Designing an antibody Fv against V-type ATP synthase subunit F

An arginine, set between another arginine and a methionine on a helix, was the most distinctive residue of the site studied here. The target was V-type ATP synthase subunit F from Candidatus Thermoplasmatota, possibly a single domain of it.

Target sequence: MREMKVVAYGSRSFLSLMSSLGVEVLIEEGSTSALEDALKGDVGIVLVEEGLEGDVKVKRRRGEIYPIVLRIPRPGVVDEGEVKRYYTLMVRRMLGYAMRL

Starting Fv: VH: QVQLVQSGSELKKPGASVRISCKASGYNDRGYFNNWVRQAPGQGLEWMGWIMEDNDAFTYAQAFTGRFVFSLDTSVNTAYLQINSLEAGDTAVYYCARDRTFYLLQIAYWGQGTLVTVSS VL: QSALTQPPSASGSPGQSVTISCTGTSSDFGDDDVLSWYQQHPGSAPKLIIYEVSKRPSGVPDRFSGSKSGNTASLTVSGLQAEDEADYYCSSDDLGLYEVFGGGTKLTVL

This is the structural model for those sequences.
Amino acid sequence: MREMKVVAYGSRSFLSLMSSLGVEVLIEEGSTSALEDALKGDVGIVLVEEGLEGDVKVKRRRGEIYPIVLRIPRPGVVDEGEVKRYYTLMVRRMLGYAMRL
Amino acid sequence: QVQLVQSGSELKKPGASVRISCKASGYNDRGYFNNWVRQAPGQGLEWMGWIMEDNDAFTYAQAFTGRFVFSLDTSVNTAYLQINSLEAGDTAVYYCARDRTFYLLQIAYWGQGTLVTVSS
Amino acid sequence: QSALTQPPSASGSPGQSVTISCTGTSSDFGDDDVLSWYQQHPGSAPKLIIYEVSKRPSGVPDRFSGSKSGNTASLTVSGLQAEDEADYYCSSDDLGLYEVFGGGTKLTVL
Repeated sequence: MREMKVVAYGSRSFLSLMSSLGVEVLIEEGSTSALEDALKGDVGIVLVEEGLEGDVKVKRRRGEIYPIVLRIPRPGVVDEGEVKRYYTLMVRRMLGYAMRL
Repeated sequence: QVQLVQSGSELKKPGASVRISCKASGYNDRGYFNNWVRQAPGQGLEWMGWIMEDNDAFTYAQAFTGRFVFSLDTSVNTAYLQINSLEAGDTAVYYCARDRTFYLLQIAYWGQGTLVTVSS
Repeated sequence: QSALTQPPSASGSPGQSVTISCTGTSSDFGDDDVLSWYQQHPGSAPKLIIYEVSKRPSGVPDRFSGSKSGNTASLTVSGLQAEDEADYYCSSDDLGLYEVFGGGTKLTVL
């Protein structure tokens, strides 16, 4: 869990922002087979650009909470600091939840 | 634009069960966390916990880890609170509330509340 | 386990300013980014009026302002109007796990 990957899915501008935040797995919108392949690994969080949620198909076993799919406003609506804050708060919430198991 | 509409008030006897529904509309801005908040008559707000849309994660505040059950039916965009083995002390208004998509730590959208009265 | 402490009541005359305090521990106010204020009129649901210490949602008048110093947050209502008579709750998020509400403050407009 703590070593799970973060995957970003969205437009080139969205991925540029996610890359600047240190996200390593970056899947461009429309590359749904690449997204599907990335999601087969140990993924903790999927960061998806607003409006592209329908391309993200996640199946979880009963009682599993990962991956968490986070919808992020489009680039230009929010700045890098706001995105980092949102990501950090969600990670803290999910880590807190997992530690109680 | 998001609206949360709750089911109507309930009058119950001790020992019965009740299920409160909370239907969401205007989906573009709603968040993932479906919160429940209790307010006993003349009292303050008491957070009961949340259930997270699309991944089955949940948490209950310690006072609510027994007889209270959260559930979701995403096919009709509805969250549920079931209270089993009702007691007189369960008499309260119960609110559903949701965060916004990007502001997950702020409860921005509230239902109108559902009064549950437990009377012998 | 943490509780947010608010005065049970506050009052002011029309046109004046009133400040409502909300005191917690460092675990309640860790990073300053999770504190909110809610307004509740009788018979109505709470309404979010301040988030992230000092930010106002769209539609909330700028006479509502928030601040925080140490472990005490403050809601200030300036230019007090009759419709501001309501209950006010502060709230914070404990380590991202759950919300904690203050006990509430009944604001009376004299």

All structures were computer models, and every effect on binding was predicted from them rather than measured. H: and L: mark the binder's heavy and light chains, each numbered sequentially, and residues without a prefix belong to the target. Each candidate was built on the best design so far, the reference, and compared with it. The first reference was the starting Fv, which could not be placed reliably on the target.

1. With H:Phe33→Leu/H:Thr59→Ser, predicted affinity for the target worsened. The mutations replaced an aromatic ring in CDR-H1 with a branched aliphatic group and removed a methyl group in CDR-H2. Neither design had a dependable pose, so contacts could not explain the decline. Both mutations were dropped.

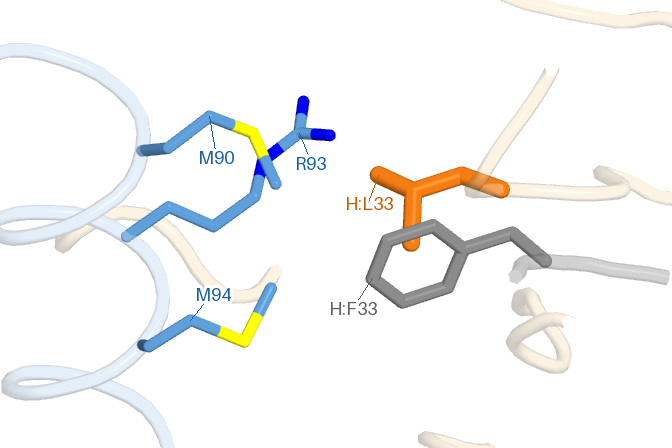
H:Phe33→Leu near Met90, Arg93 and Met94, with the old side chain gray, the new one orange and the target's residues blue. Only one of the repeated predictions is pictured each time, with dashes for its possible hydrogen bonds; a bond that most other predictions lack is treated as absent in the text.

2. In the model, H:Asn55→Ala made the binder less sticky toward the target. Alanine lacks the amide with which asparagine donates and accepts hydrogen bonds, but the pose remained uncertain and no particular bond could be blamed. Asparagine stayed at this CDR-H2 position.

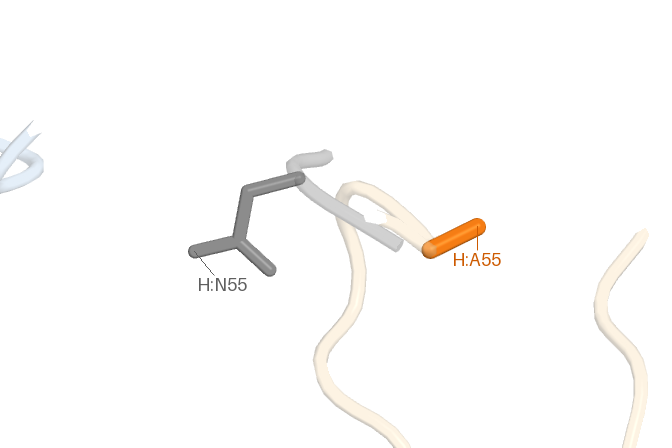
H:Asn55→Ala, with the old binder laid onto the new pose and no target residue close enough to draw.

3. The pair H:Leu104→Val/L:Leu95→Trp was predicted to weaken the interaction. It shortened a side chain in CDR-H3 and enlarged one in CDR-L3. With both changed at once and no trustworthy interface to inspect, their effects could not be separated. Both leucines were retained.

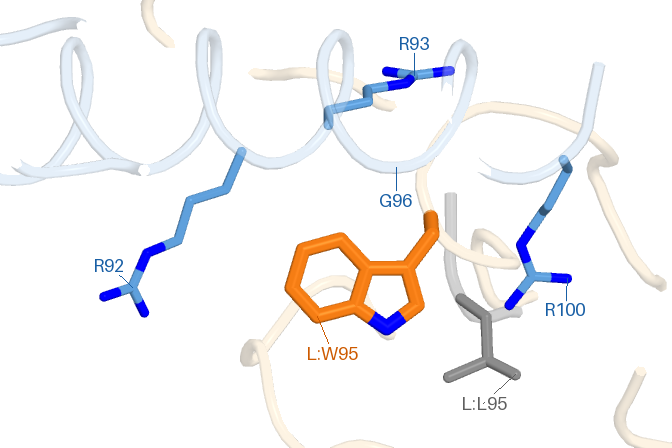
L:Leu95→Trp near Arg92, Arg93, Gly96 and Arg100.

4. The H:Phe33→Tyr/L:Gly96→Asn candidate was computed to be a weaker binder than the reference. It added a hydroxyl to the CDR-H1 ring and a polar side chain to CDR-L3. The binder still found no convincing position, leaving the cause unknown, and the pair was discarded.

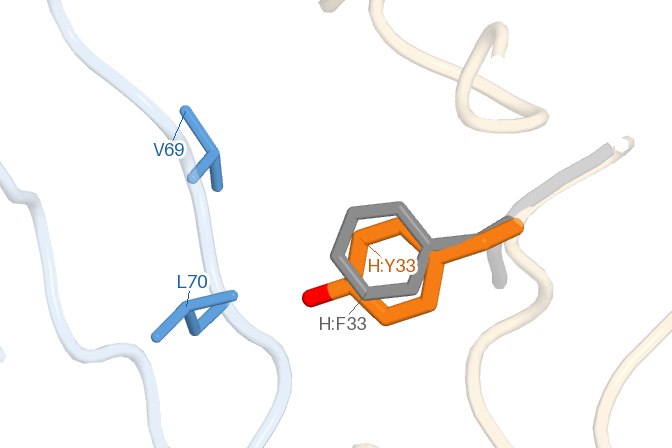
H:Phe33→Tyr near Val69 and Leu70, with the old binder laid onto the new pose.

5. After H:Asp54→Thr, expected affinity fell. A negative charge in CDR-H2 gave way to a small, neutral, branched side chain. Neither residue could be assigned reliable contacts, and the reference stood.

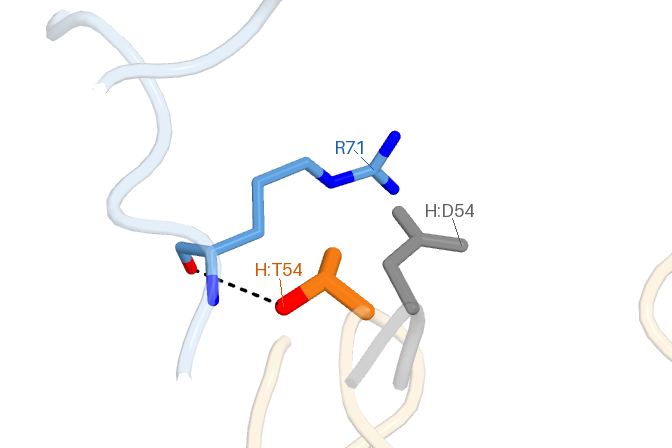
H:Asp54→Thr near Arg71, with the old binder laid onto the new pose.

6. H:Phe102→Pro left the binder with a poorer predicted grip. Proline removes a backbone hydrogen-bond donor and restricts a loop's shape, either of which might have mattered in CDR-H3, though the unsettled pose offered no evidence. The mutation was not kept.

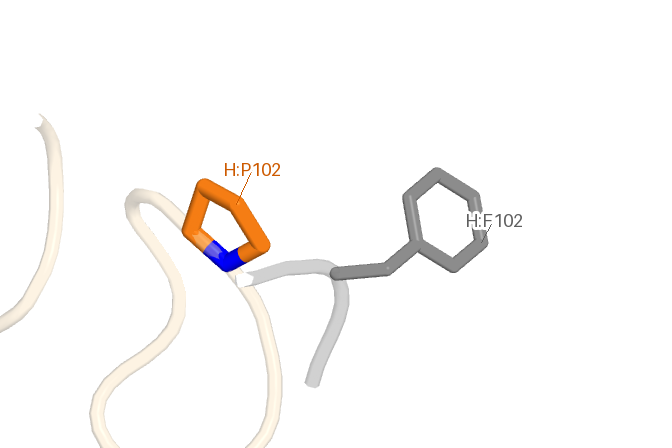
H:Phe102→Pro, with the old binder laid onto the new pose and no target residue within drawing range.

7. H:Phe102→Leu strengthened the modelled interaction. The Fv now took up a credible pose, with the leucine resting against Pro73 and Val78 in a target loop. Since it outperformed phenylalanine where proline had not, this nonpolar patch seemed to suit a flexible aliphatic side chain of moderate size. The candidate became the reference.

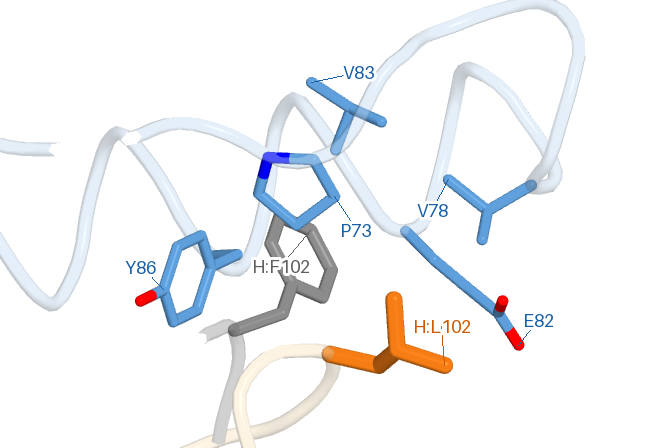
H:Phe102→Leu among Pro73, Val78, Glu82, Val83 and Tyr86.

8. The H:Asn55→Leu candidate was predicted to bind far more weakly than the reference. The asparagine had lain against Ile68 and hydrogen-bonded to the backbone of Val69, whereas with leucine the whole pose became unreliable. Leucine is similar in size but has no polar side-chain atoms, which suggested that hydrogen bonding mattered here. Asparagine was retained.

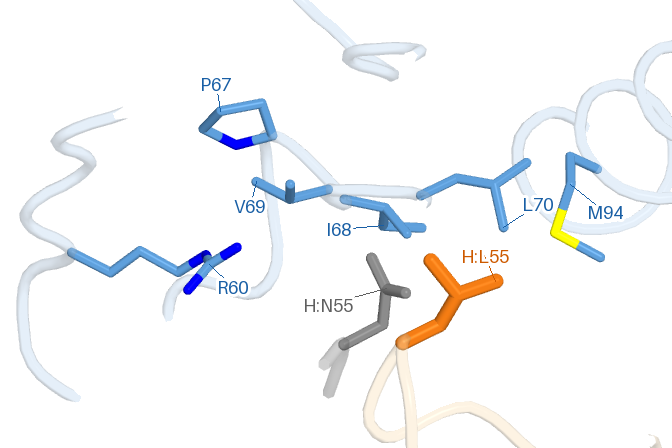
H:Asn55→Leu near Arg60, Ile68, Val69 and Leu70.

9. With H:Gly31→Gln/H:Asn55→Tyr, computed affinity dropped sharply. The glycine, in CDR-H1, had only grazed Arg71, while the asparagine had made its contacts with Ile68 and Val69. The candidate had no dependable pose. Losing the asparagine was a plausible cause, given the leucine result, but the glutamine could also have contributed. Neither mutation was carried forward.

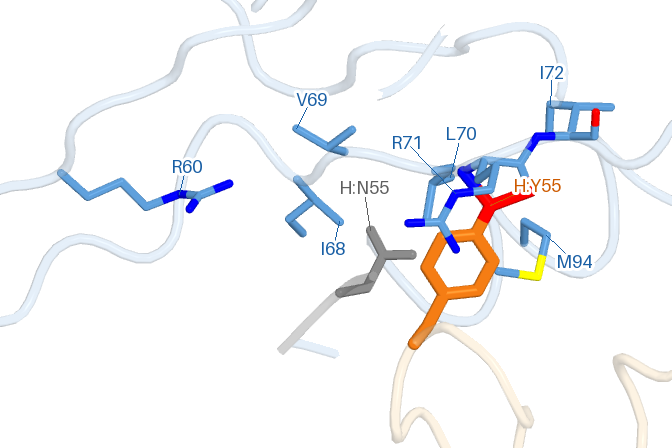
H:Asn55→Tyr near Arg60, Ile68, Val69, Leu70 and Arg71.

10. In the model, H:Leu104→Tyr made the binder much less sticky. The CDR-H3 leucine had sat against Leu89 on the target helix, a simple pairing of aliphatic groups, and with tyrosine the binder could no longer be placed reliably. A longer, rigid ring may not have fitted that space. The reference was unchanged.

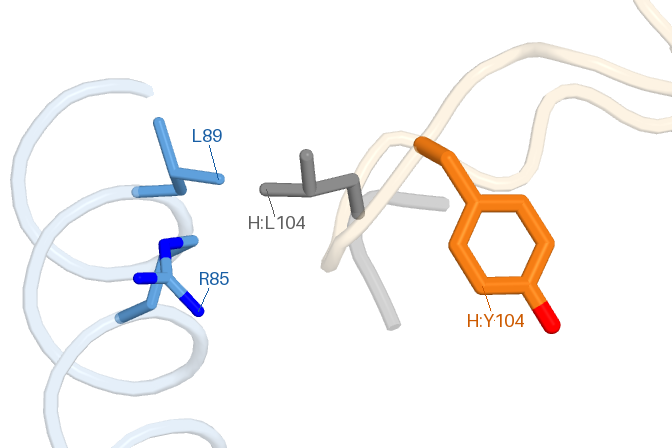
H:Leu104→Tyr beside Arg85 and Leu89.

11. H:Asp54→Tyr was predicted to strengthen the interaction. Aspartate had made only glancing contact with Arg60, Val69 and Arg71, while tyrosine lay against Arg71 and Pro73 and hydrogen-bonded to Glu50. A long ring with a polar tip probably offered reach and surface that aspartate and threonine lacked. The pose also shifted, so the gain may not have been purely local. H:Phe33 met Met94, and H:Asn55 now touched Leu70 and bonded to the Arg71 backbone. In exchange, H:Arg30 and H:Tyr32 lost hydrogen bonds to Arg71, and H:Tyr32 left Leu70. This candidate became the reference.

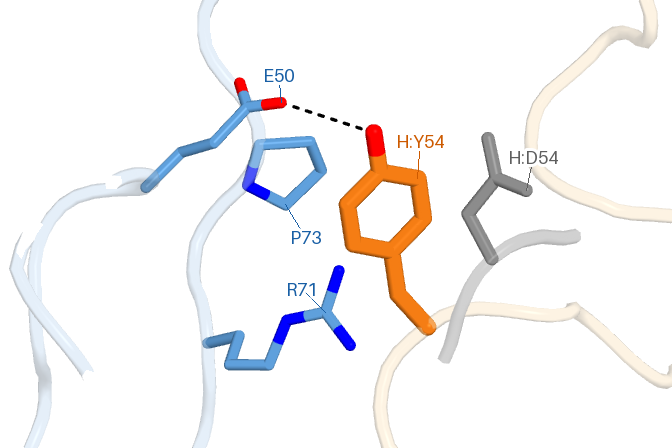
H:Asp54→Tyr with Glu50, Arg71 and Pro73, the old binder laid onto the new pose.

12. The H:Trp50→Tyr candidate was a far weaker predicted binder than the reference. The CDR-H2 tryptophan had covered Arg93 and Met94, and without it no credible pose remained. Its broad double ring is well suited to lying against long arginine and methionine side chains, and a single ring apparently could not substitute. Tryptophan stayed.

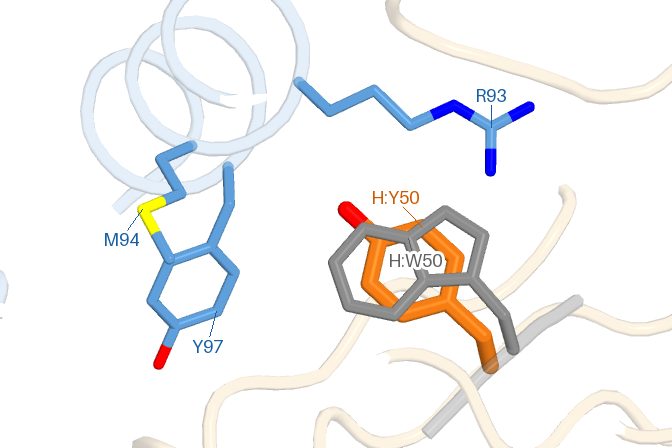
H:Trp50→Tyr near Arg93, Met94 and Tyr97.

13. After H:Asn55→His, expected affinity worsened greatly. The asparagine had nestled against Leu70 and Arg71 while hydrogen-bonding to the backbone of the latter; with histidine, the placement became uncertain. Histidine can also form hydrogen bonds, so polarity alone seemed insufficient. Taken with the other replacements, this pointed to a need for the size and geometry of the small amide, which was kept.

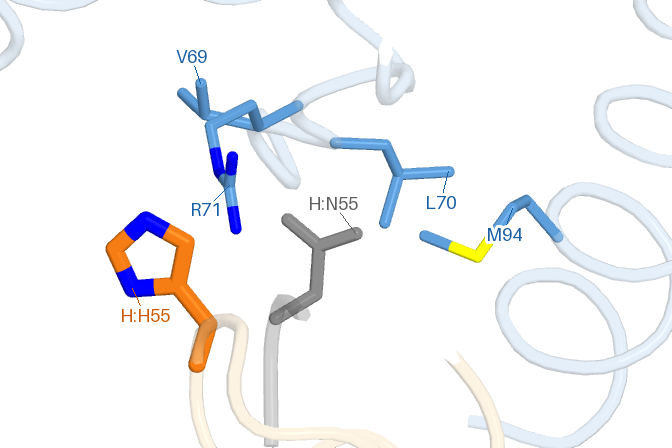
H:Asn55→His near Val69, Leu70, Arg71 and Met94.

14. L:Asp93→Leu greatly loosened the binder's predicted hold. The CDR-L3 aspartate had formed a salt bridge with the target's Arg93, which leucine merely brushed. The pose moved, and H:Tyr54 lost its contacts with Glu50, Arg71 and Pro73. New hydrogen bonds from H:Asn55 to Arg60 and the Val69 backbone, and contact between H:Tyr32 and Arg71, evidently did not compensate. The charge pair may therefore have helped position the whole Fv. The mutation was rejected.

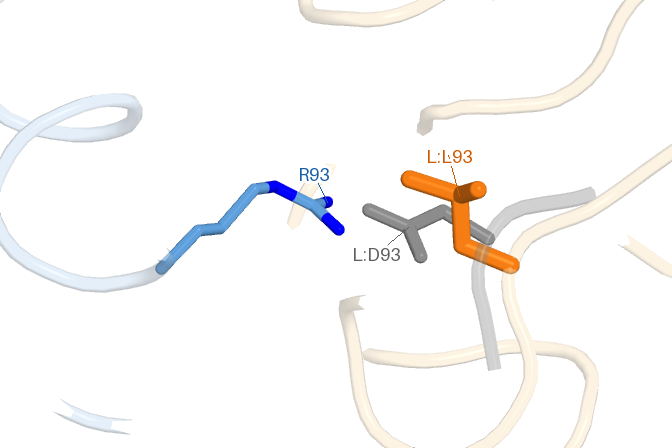
L:Asp93→Leu beside Arg93, with the old binder laid onto the new pose.

15. The pair L:Asp33→Glu/L:Gly96→Tyr strengthened the computed interaction. In CDR-L1, aspartate had scarcely reached Arg85, whereas the longer glutamate lay along Arg85 and Leu89. In CDR-L3, glycine had only skimmed Arg92 and Arg93. Tyrosine pressed against Leu89 and Arg92, hydrogen-bonded to Arg92, and bonded through its own backbone to Arg93. L:Leu97 also gained contact with Tyr97, although H:Leu105 left Leu89 and L:Asp32 lost a salt bridge to Arg92. Both larger side chains plausibly filled gaps along the helix, but neither was tested alone. Both entered the reference.

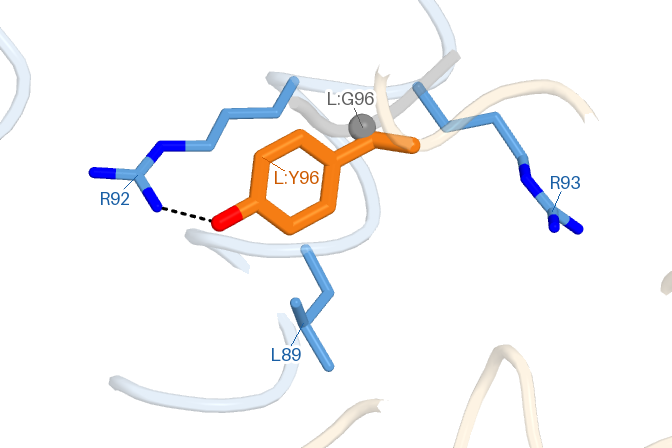
L:Gly96→Tyr with Leu89, Arg92 and Arg93.

16. The H:Ala57→Ile/H:Leu105→Tyr candidate was predicted to bind more strongly than the reference. The CDR-H2 alanine had touched only Tyr97, while isoleucine also reached Leu70 and Met94, spanning a hydrophobic patch between strand and helix. In CDR-H3, the leucine had contacted Arg93, and its tyrosine replacement lay on Leu89. H:Leu104 traded Tyr86 for Arg93, H:Tyr54 gained a hydrogen bond from its backbone to Arg71, and H:Tyr32 lost its hold on Pro73 and the Arg74 backbone. Fuller nonpolar packing was a likely explanation, though the credit could not be divided. Both mutations were carried forward.

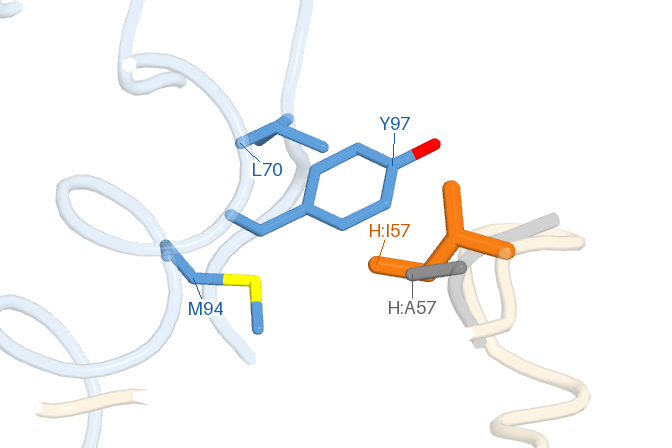
H:Ala57→Ile with Leu70, Met94 and Tyr97.

17. With L:Tyr98→Ile, modelled affinity declined. The CDR-L3 tyrosine had been at the fringe of Arg100, and isoleucine made closer contact with it. H:Trp50 gained Tyr97 and H:Tyr105 gained Arg93, but H:Leu104 lost Arg93 and L:Glu33 lost Arg85. These exchanges did not clearly explain the result, and they showed that a closer local contact need not mean a better predicted interface. Tyrosine was retained.

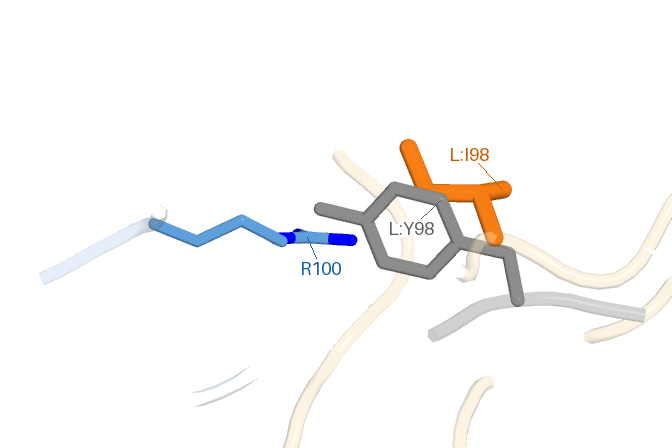
L:Tyr98→Ile beside Arg100.

The best design overall was candidate 16, which carried H:Asp54→Tyr/H:Ala57→Ile/H:Phe102→Leu/H:Leu105→Tyr/L:Asp33→Glu/L:Gly96→Tyr. It was predicted to bind far better than the starting Fv, and its interface was modelled with confidence.

Final Fv: VH: QVQLVQSGSELKKPGASVRISCKASGYNDRGYFNNWVRQAPGQGLEWMGWIMEYNDIFTYAQAFTGRFVFSLDTSVNTAYLQINSLEAGDTAVYYCARDRTLYLYQIAYWGQGTLVTVSS VL: QSALTQPPSASGSPGQSVTISCTGTSSDFGDDEVLSWYQQHPGSAPKLIIYEVSKRPSGVPDRFSGSKSGNTASLTVSGLQAEDEADYYCSSDDLYLYEVFGGGTKLTVL

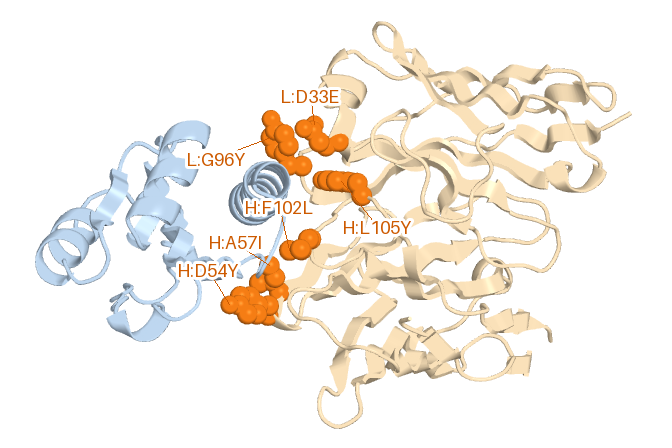
The whole final complex, with the target pale blue, the binder pale orange and the side chains that differ from the start as orange spheres.

Along the target helix, the predictions favored acidic partners for the arginines, with nonpolar packing around them. In the final model, H:Asp99 paired with Arg93, L:Asp31 with Arg92 and L:Glu52 with Arg85, and the aspartate at L:93 was also worth preserving. The broad ring of H:Trp50 lay on Arg93, and H:Phe33 covered Met90, Arg93 and Met94. Leu89 was met by the aliphatic H:Leu104, alongside H:Tyr105 and L:Glu33, while L:Tyr96 rested on Arg92.

Beside the helix, the predictions favored a medium aliphatic side chain at H:102, finally lodged against Pro75, Val78 and Tyr86, and a tyrosine at H:54 against Glu50, Arg71 and Pro73. They also favored a small amide at H:55 to bond with the strand backbone at Arg71. A branched hydrophobe at H:57, bridging Leu70, Met94 and Tyr97, was supported as part of a pair of mutations.

The changes to avoid, by the same predictions, were replacing H:Asn55, shrinking H:Trp50, putting tyrosine at H:104 and exchanging the charge of L:Asp93 for a hydrophobe. Proline at H:102, threonine at H:54 and isoleucine at L:98 were also disfavored, though less severely.